# A helical minibinder against a Prevotellaceae cytosine methyltransferase

The target, a cytosine methyltransferase from Prevotellaceae (possibly a single domain of it): MKKGDTAYGFQDASPCLYPILKAFAKENRRHLTPCESLLWNYLRRTRSCGYHFRRQHIIGDYIVDFACVEKKLVIEIAGAYHAEPRQAADDSLRSEWLEQRGYEVIRFSNKQVLQEIENVLREIDNRIKNK

The starting design, a minibinder of 68 residues: PSAFERAKERVKEHAKGPSEELFQEIVRLLWQITPEEIEEIFLLFLKERVSRRLRFRLFEEVVFVLIQ

The two are predicted to dock like this:
């Protein structure tokens, strides 16, 4: 008799993975890209808008660029590395996993953040208000 | 020399002169060492201050190896 299925079919993450995630997230916070730094400067000041963001935050087995955990919103900046087809497929699996757990995932390009920051912030604000 | 010691040597060599050949050798060696040793190799790689792109690439390979 195999050990019974969990009530909800959920699989635990590998216990060996968390130290890797923790180390990488810490390193990423020390070395944000210029684009990530620009967006973070705005997001860290959103207390007056009623929500709190974290950067390079671990959710499950993933490290996301920014998260408002209270509102279950994830924001990702798609760099040039993510433009390749294989990386796009990996992004879809990541989004699906997060969405299955109640997170909404929105993505912006580096170009959008650097050249259209006001529109990026307006979309973020709109998504947060509707939660 | 053990696979773990070879992996450490390759990480240090890569930091002095990054190449795709050295990167792929590091990845191949990850399959020959324990999860605890993989963590140590990853931490060493992060300390060598290679580019963000390369740190992210190794992170993905480490994750892939560990979830098998």
């Amino acid at each position: 008799m195999k050990k019974g299925d969990t009530a909800y079919g959920f699989q635990d993450a590998s216990p060996c993975l968390y130290p890797i995630l923790k180390a990488f997230a810490k390193e990423n916070r020390r070395h944000l890209t210029p684009c990530e730094s620009l967006l973070w400067n705005y997001l860290r000041r959103t207390r007056s808008c009623g929500y709190h963001f974290r950067r390079q935050h671990i959710i499950g087995d993933y490290i996301v660029d920014f998260a408002c955990v209270e509102k279950k919103l994830v924001i990702e900046i798609a760099g040039a590395y993510h433009a390749e087809p294989r990386q796009a497929a990996d992004d879809s699996l990541r989004s699906e996993w997060l969405e299955q757990r109640g997170y909404e995932v929105i993505r912006f390009s580096n170009k959008q953040v650097l050249q259209e920051i006001e529109n990026v912030l307006r979309e973020i604000d709109n998504r947060i208000k509707n939660k | 020399p053990s696979a773990f010691e070879r992996a450490k040597e390759r990480v240090k060599e890569h930091a002095k002169g990054p190449s795709e050949e050295l990167f792929q050798e590091i990845v191949r060696l990850l399959w020959q060492i324990t999860p605890e040793e993989i963590e140590e190799i990853f931490l060493l790689f992060l300390k060598e201050r290679v580019s963000r792109r390369l740190r992210f690439r190794l992170f993905e390979e480490v994750v892939f190896v560990l979830i098998q």

The site centred on a hydrophobic patch formed by the target's helical residues Leu17, Ile20, Leu21 and Phe24, together with Ile63 from a strand. Charged and polar residues surrounded it. The binder lay across this surface with its third and fourth helices.

All structures and binding effects described here were predicted by computation, and none was measured at the bench. In each round, mutations were made in the current lead, the best design up to that point, and the variant was compared with it.

## The face of helix 4

Round 1 changed the binder's arginine 57 to tyrosine and leucine 66 to phenylalanine. Arg57 had rested against target Tyr81, and Leu66 against target Cys16 and Leu17. Predicted affinity fell sharply, and the variant could not be placed reliably on the target. Either new ring may have been hard to accommodate, but their effects could not be separated.

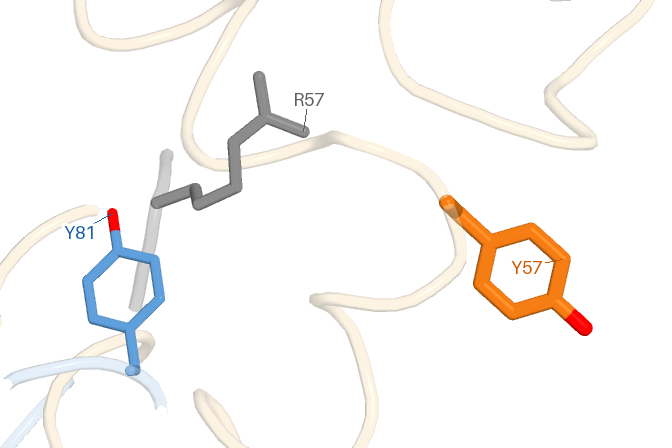
Arginine 57 to tyrosine, overlaid on the earlier pose near target Tyr81, with the old side chain gray, the new one orange and target residues blue. Only one of the repeated predictions is pictured each time, with dashes for its possible hydrogen bonds; the text goes by what most predictions agree on, which may be fewer bonds.

In round 2, binder valine 62, which touched target Ile20, was changed to leucine. The modelled interface deteriorated badly, leaving no dependable binding position. Leucine is just as nonpolar as valine but reaches farther, so the space beside Ile20 was probably too tight for it.

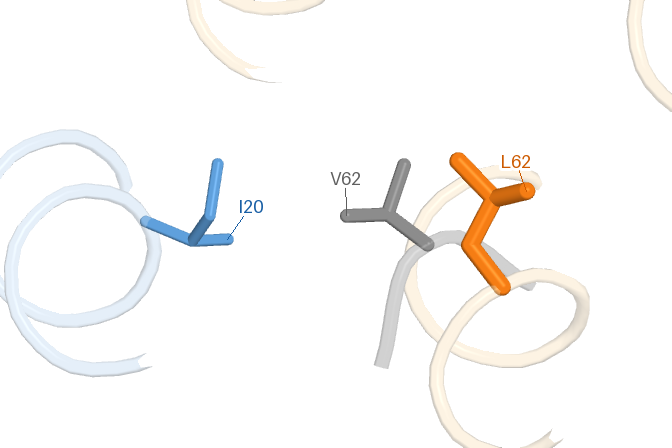
Valine 62 to leucine, overlaid on the earlier pose beside target Ile20.

Round 3 changed binder arginine 55 to tyrosine. The arginine had only grazed target Phe24, Glu27 and His31. This variant greatly underperformed the starting design in silico and had no well-defined docking arrangement. A rigid, neutral ring may have been a poor substitute for a flexible, positive chain near the acidic Glu27.

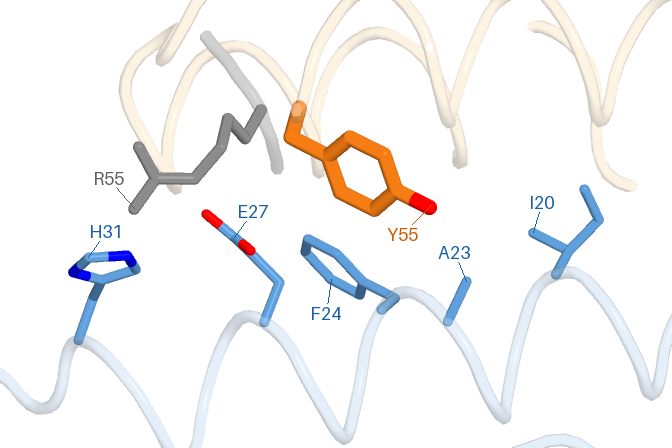
Arginine 55 to tyrosine, overlaid on the earlier pose among target Ile20, Ala23, Phe24, Glu27 and His31.

Round 4 changed the same lightly engaged arginine 55 to lysine, along with binder phenylalanine 56 to threonine. Phe56 had lain against target Phe24, Tyr81 and His82. Predicted affinity rose substantially, and this variant became the current lead.

Lys55 sat against target Phe24 and formed a salt bridge, a pairing of opposite charges, with target Glu27, while Thr56 merely brushed Phe24. Binder Arg52 gained a hydrogen bond to target Asn28, and binder Glu60 was no longer close to the like-charged target Asp90. Removing the bulky ring may have let the helix settle better, although neither mutation was tested alone.

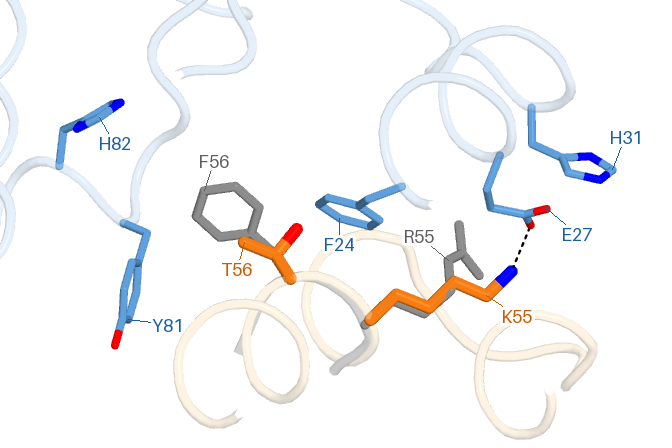
Arginine 55 to lysine and phenylalanine 56 to threonine, with target Phe24, Glu27, His31, Tyr81 and His82.

Round 5 combined binder glutamate 60 to leucine with leucine 66 to phenylalanine. Glu60 had made only glancing contact with target Gln87, and Leu66 had leaned on target Leu17. The modelled interaction got much weaker, with no trustworthy placement of the binder. Both variants carrying Phe66 had now fared badly, suggesting crowding there, though each included another mutation.

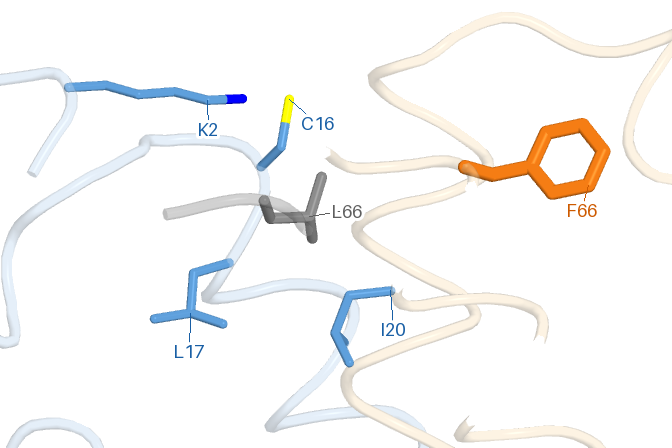
Leucine 66 to phenylalanine, overlaid on the earlier pose near target Lys2, Cys16, Leu17 and Ile20.

## The polar rim

Round 6 changed isoleucine 67 to lysine near the binder's C terminus, where the isoleucine had made no consistent contact with the target. The modelled interface improved, and Lys67 joined Lys55 and Thr56 in the current lead. The lysine reached target Asp61 and formed a salt bridge. Its length and charge apparently let it use an acidic neighbour that isoleucine could not.

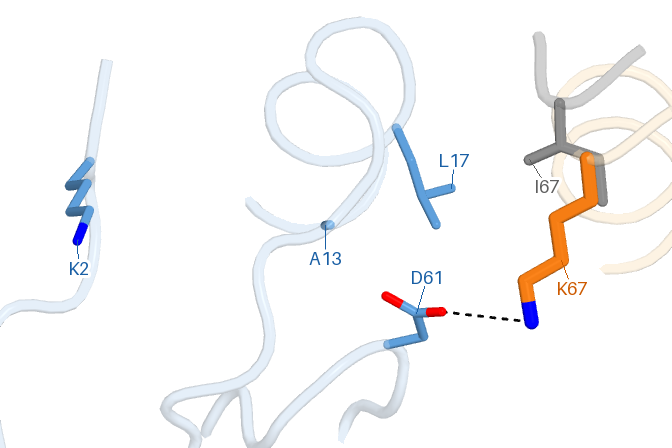
Isoleucine 67 to lysine, with target Lys2, Ala13, Leu17 and Asp61.

Round 7 changed binder proline 35 to lysine in helix 3 and arginine 52 to leucine in helix 4. Pro35 had touched target Cys16. Arg52 had hydrogen-bonded to the target's Asn28 and His31 backbone and paired with its Glu36. Together, the mutations were expected to reduce affinity. Lys35 still touched Cys16, but the binder shifted and Leu52 only skimmed the surface. The likelier cause was the loss of arginine's polar bonds, which a leucine side chain cannot make.

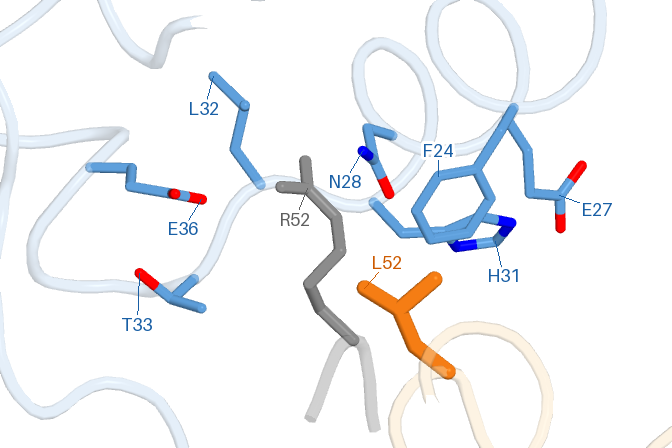
Arginine 52 to leucine, with target Phe24, Glu27, Asn28, His31, Leu32, Thr33 and Glu36.

In round 8, the binder mutations were phenylalanine 64 to tryptophan and lysine 67 to arginine. Phe64 had lacked a steady partner, whereas Lys67 had paired with target Asp61. Predicted affinity was essentially unchanged, so the current lead was kept. Trp64 lay against target Arg86, and Arg67 preserved the salt bridge, suggesting that either positive side chain could serve there.

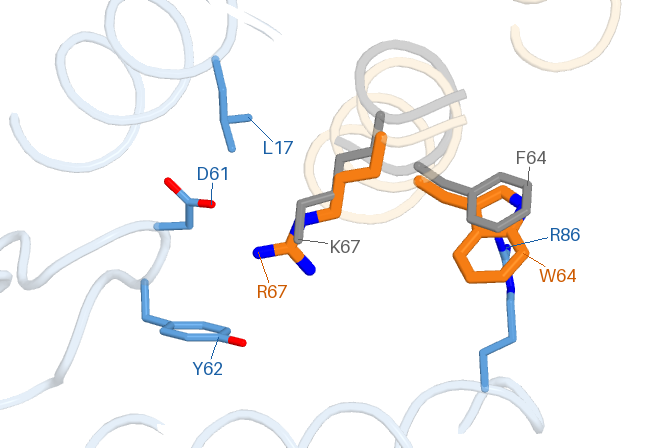
Lysine 67 to arginine and phenylalanine 64 to tryptophan, with target Leu17, Asp61, Tyr62 and Arg86.

Round 9 changed binder glutamate 60, still just within reach of target Gln87, to tyrosine. The variant outperformed the current lead in silico and replaced it. Tyr60 fitted against Arg86, Gln87 and Asp90 on a target helix. Binder Arg57 also gained a salt bridge to target Glu84, and binder Arg52 reached target Thr33, although binder Lys55 left target Phe24. The ring probably offered a broad contact surface without bringing negative charge toward Asp90.

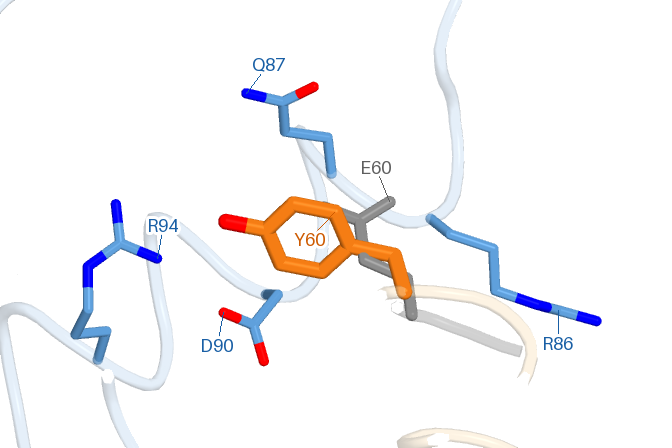
Glutamate 60 to tyrosine, with target Arg86, Gln87, Asp90 and Arg94.

## The hydrophobic centre and its neighbours

Round 10 changed binder phenylalanine 59 to isoleucine. The ring had nestled among target Ile20, Leu21, Phe24 and Ile63. A steep fall in predicted affinity followed. Ile59 kept the helical partners but lost Ile63, and several contacts around the edge rearranged. The shorter, branched side chain seemed unable to fill the pocket to its full depth.

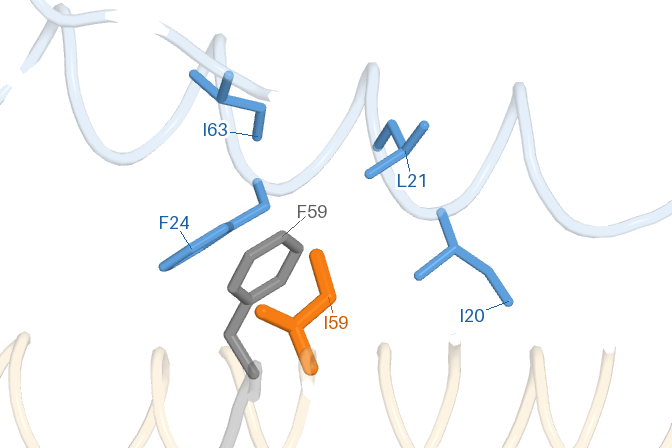
Phenylalanine 59 to isoleucine, with target Ile20, Leu21, Phe24 and Ile63.

Round 11 paired binder leucine 46 to glycine with lysine 55 to glutamate. From helix 3, Leu46 had covered target Ala23, Phe24 and Glu27, while Lys55 had formed a salt bridge with that glutamate. The modelled interface deteriorated severely, and no reliable complex emerged. Glycine removes a packing side chain and tends to loosen helices, and Glu55 would face a like charge, so either or both could have been responsible.

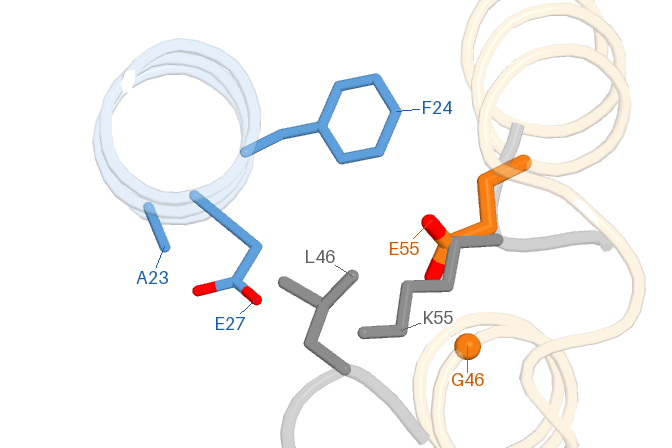
Leucine 46 to glycine and lysine 55 to glutamate, with target Ala23, Phe24 and Glu27.

Round 12 changed binder threonine 56 to arginine and tyrosine 60 to asparagine. Thr56 had lightly touched target Phe24 and Gln87, and Tyr60 had spanned target Arg86, Gln87 and Asp90. The modelled interaction got weaker. Arg56 pressed against Phe24 but approached the positive target Arg94, while Asn60 made a hydrogen bond to Gln87 in place of the ring's broad contact. Repulsion and lost packing may both have contributed.

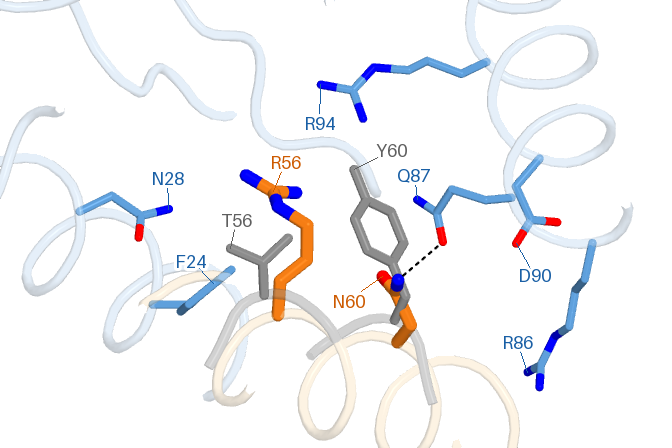
Tyrosine 60 to asparagine and threonine 56 to arginine, with target Phe24, Asn28, Arg86, Gln87, Asp90 and Arg94.

In round 13, binder leucine 43 went to alanine and phenylalanine 64 to tyrosine. Leu43 had scarcely reached target Ala23, and Phe64 by now rested on target Arg86. Predicted affinity held about level, and neither mutation was carried forward. Ala43 had no lasting target contact, while Tyr64 stayed on Arg86. Position 43 thus appeared to contribute little to the interface.

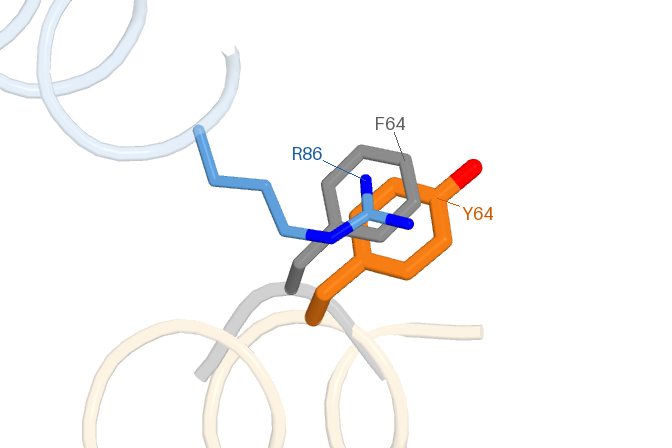
Phenylalanine 64 to tyrosine, beside target Arg86.

Round 14 changed binder arginine 52 to phenylalanine. The arginine had touched target Thr33 and made polar bonds with target Asn28, His31 and Glu36. In silico, the variant underperformed the current lead. Phe52 lay against target Phe24, Glu27, Asn28 and His31, but the polar bonds were gone, and binder Leu46 lost its hold on Phe24 and Glu27. As with leucine earlier, nonpolar contact apparently could not replace arginine's charge and hydrogen bonding.

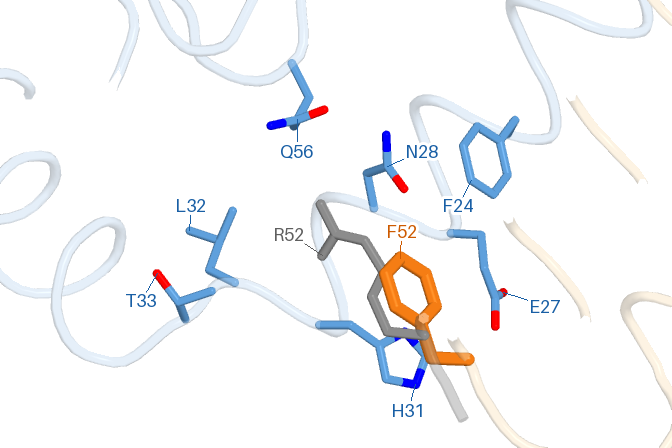
Arginine 52 to phenylalanine, with target Phe24, Glu27, Asn28, His31, Leu32, Thr33 and Gln56.

## Rings and charges along helix 4

Round 15 changed binder phenylalanine 64 to tyrosine on its own, at the contact with target Arg86. The modelled interaction was about as strong as before, and the current lead stayed. Tyr64 made the same contact, so its added hydroxyl seemed to matter little.

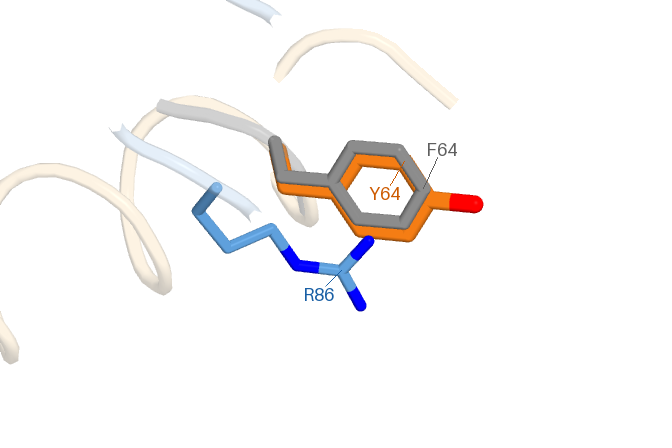
Phenylalanine 64 to tyrosine, with target Arg86.

Round 16 changed binder phenylalanine 59 to tryptophan, within the pocket lined by target Ile20, Leu21, Phe24 and Ile63. Predicted affinity fell, though less than with isoleucine. Trp59 also missed Ile63, and binder Val62 and Val63 lost contact with target Ile20 and Leu17, respectively. The larger ring may have propped the helix away from the surface. Taken with round 10, this suggested that the pocket selected for shape as well as hydrophobicity.

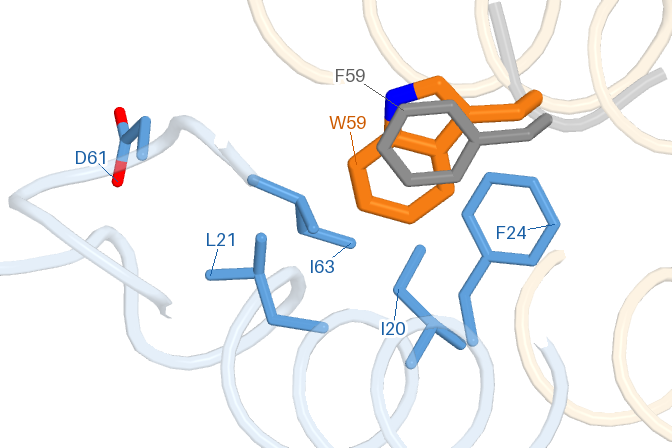
Phenylalanine 59 to tryptophan, with target Ile20, Leu21, Phe24, Asp61 and Ile63.

In round 17, binder phenylalanine 64, lying against target Arg86, was changed to glutamine. The modelled interface deteriorated. Gln64 formed a hydrogen bond to Arg86 but no longer packed against it. A flat ring can lie along an arginine side chain, and that was probably worth more here than a hydrogen bond in competition with water.

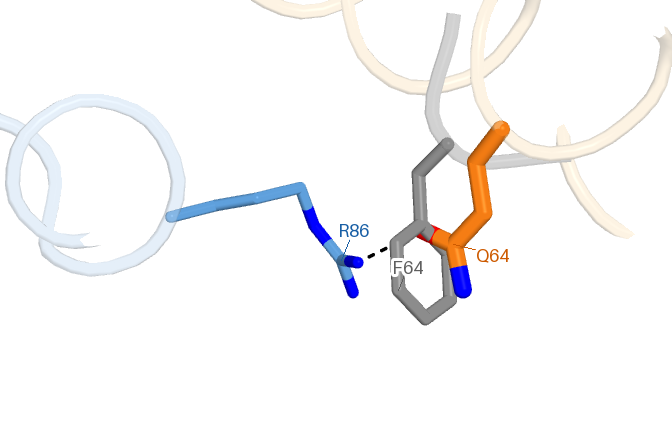
Phenylalanine 64 to glutamine, beside target Arg86.

Round 18 changed binder arginine 57 to leucine and lysine 67 to leucine. Arg57 had formed a salt bridge with target Glu84, and Lys67 had remained against target Asp61, though by now without a salt bridge. The pair was expected to reduce affinity greatly, and the binder's position became uncertain. Removing positive charges beside acidic target residues was a plausible cause, but each mutation's share was unknown.

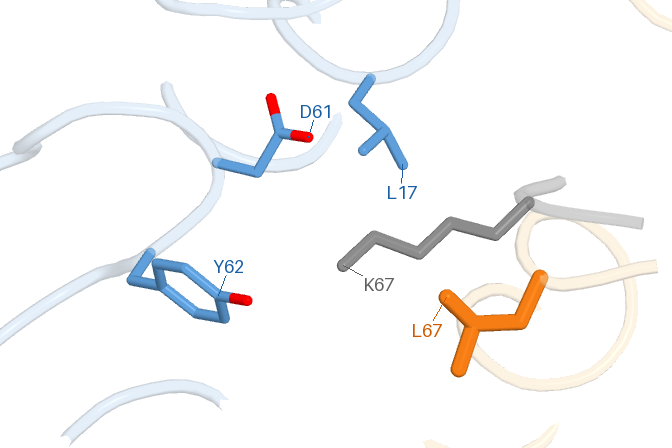
Lysine 67 to leucine, overlaid on the earlier pose near target Leu17, Asp61 and Tyr62.

Round 19 changed binder phenylalanine 64, the neighbour of target Arg86, to histidine. There was little change in predicted affinity, and the current lead was retained. His64 both rested against Arg86 and hydrogen-bonded to it. Since histidine is polar like glutamine but also aromatic, the result supported the idea that the ring was the useful feature.

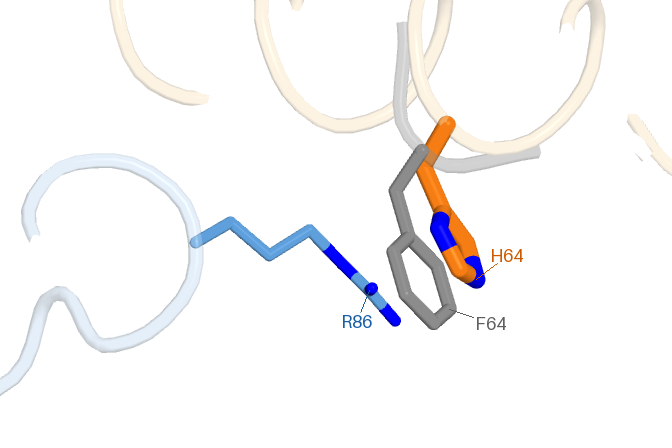
Phenylalanine 64 to histidine, beside target Arg86.

## The interface as a whole

The best design overall was the one from round 9: PSAFERAKERVKEHAKGPSEELFQEIVRLLWQITPEEIEEIFLLFLKERVSRRLKTRLFYEVVFVLKQ

It carried arginine 55 to lysine, phenylalanine 56 to threonine, glutamate 60 to tyrosine and isoleucine 67 to lysine. It far outperformed the starting design in silico, and its interface was predicted with confidence.

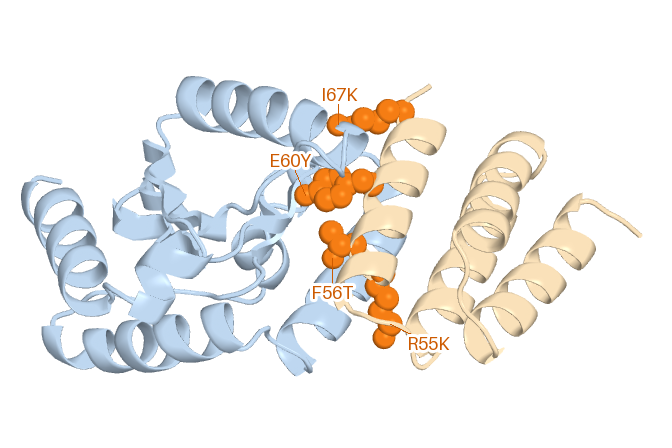
The whole final complex, with the target pale blue, the binder pale orange and the side chains that differ from the start as orange spheres.

The predictions favored a closely fitted hydrophobic centre. Binder Phe59 reached target Ile63 where isoleucine and tryptophan did not, and binder Phe42, Leu46, Val62, Val63 and Leu66 covered the surrounding target helix. Around that centre, they favored positive binder side chains facing acidic target residues: Arg52 by Glu36, with hydrogen bonds to Asn28 and the His31 backbone, Lys55 by Glu27, Arg57 by Glu84, and lysine or arginine at 67 by Asp61. Beside target Arg86, they favored tyrosine at binder position 60 and an aromatic ring at 64.

In the binder, the predictions argued against resizing Phe59, lengthening Val62, replacing Arg52 with a hydrophobic residue, or placing tyrosine at 55 or glutamine at 64. More tentatively, because the evidence came from paired mutations, they favored a small residue at 56 and disfavored glycine at 46, glutamate at 55, phenylalanine at 66 and the loss of positive charge at 57 and 67.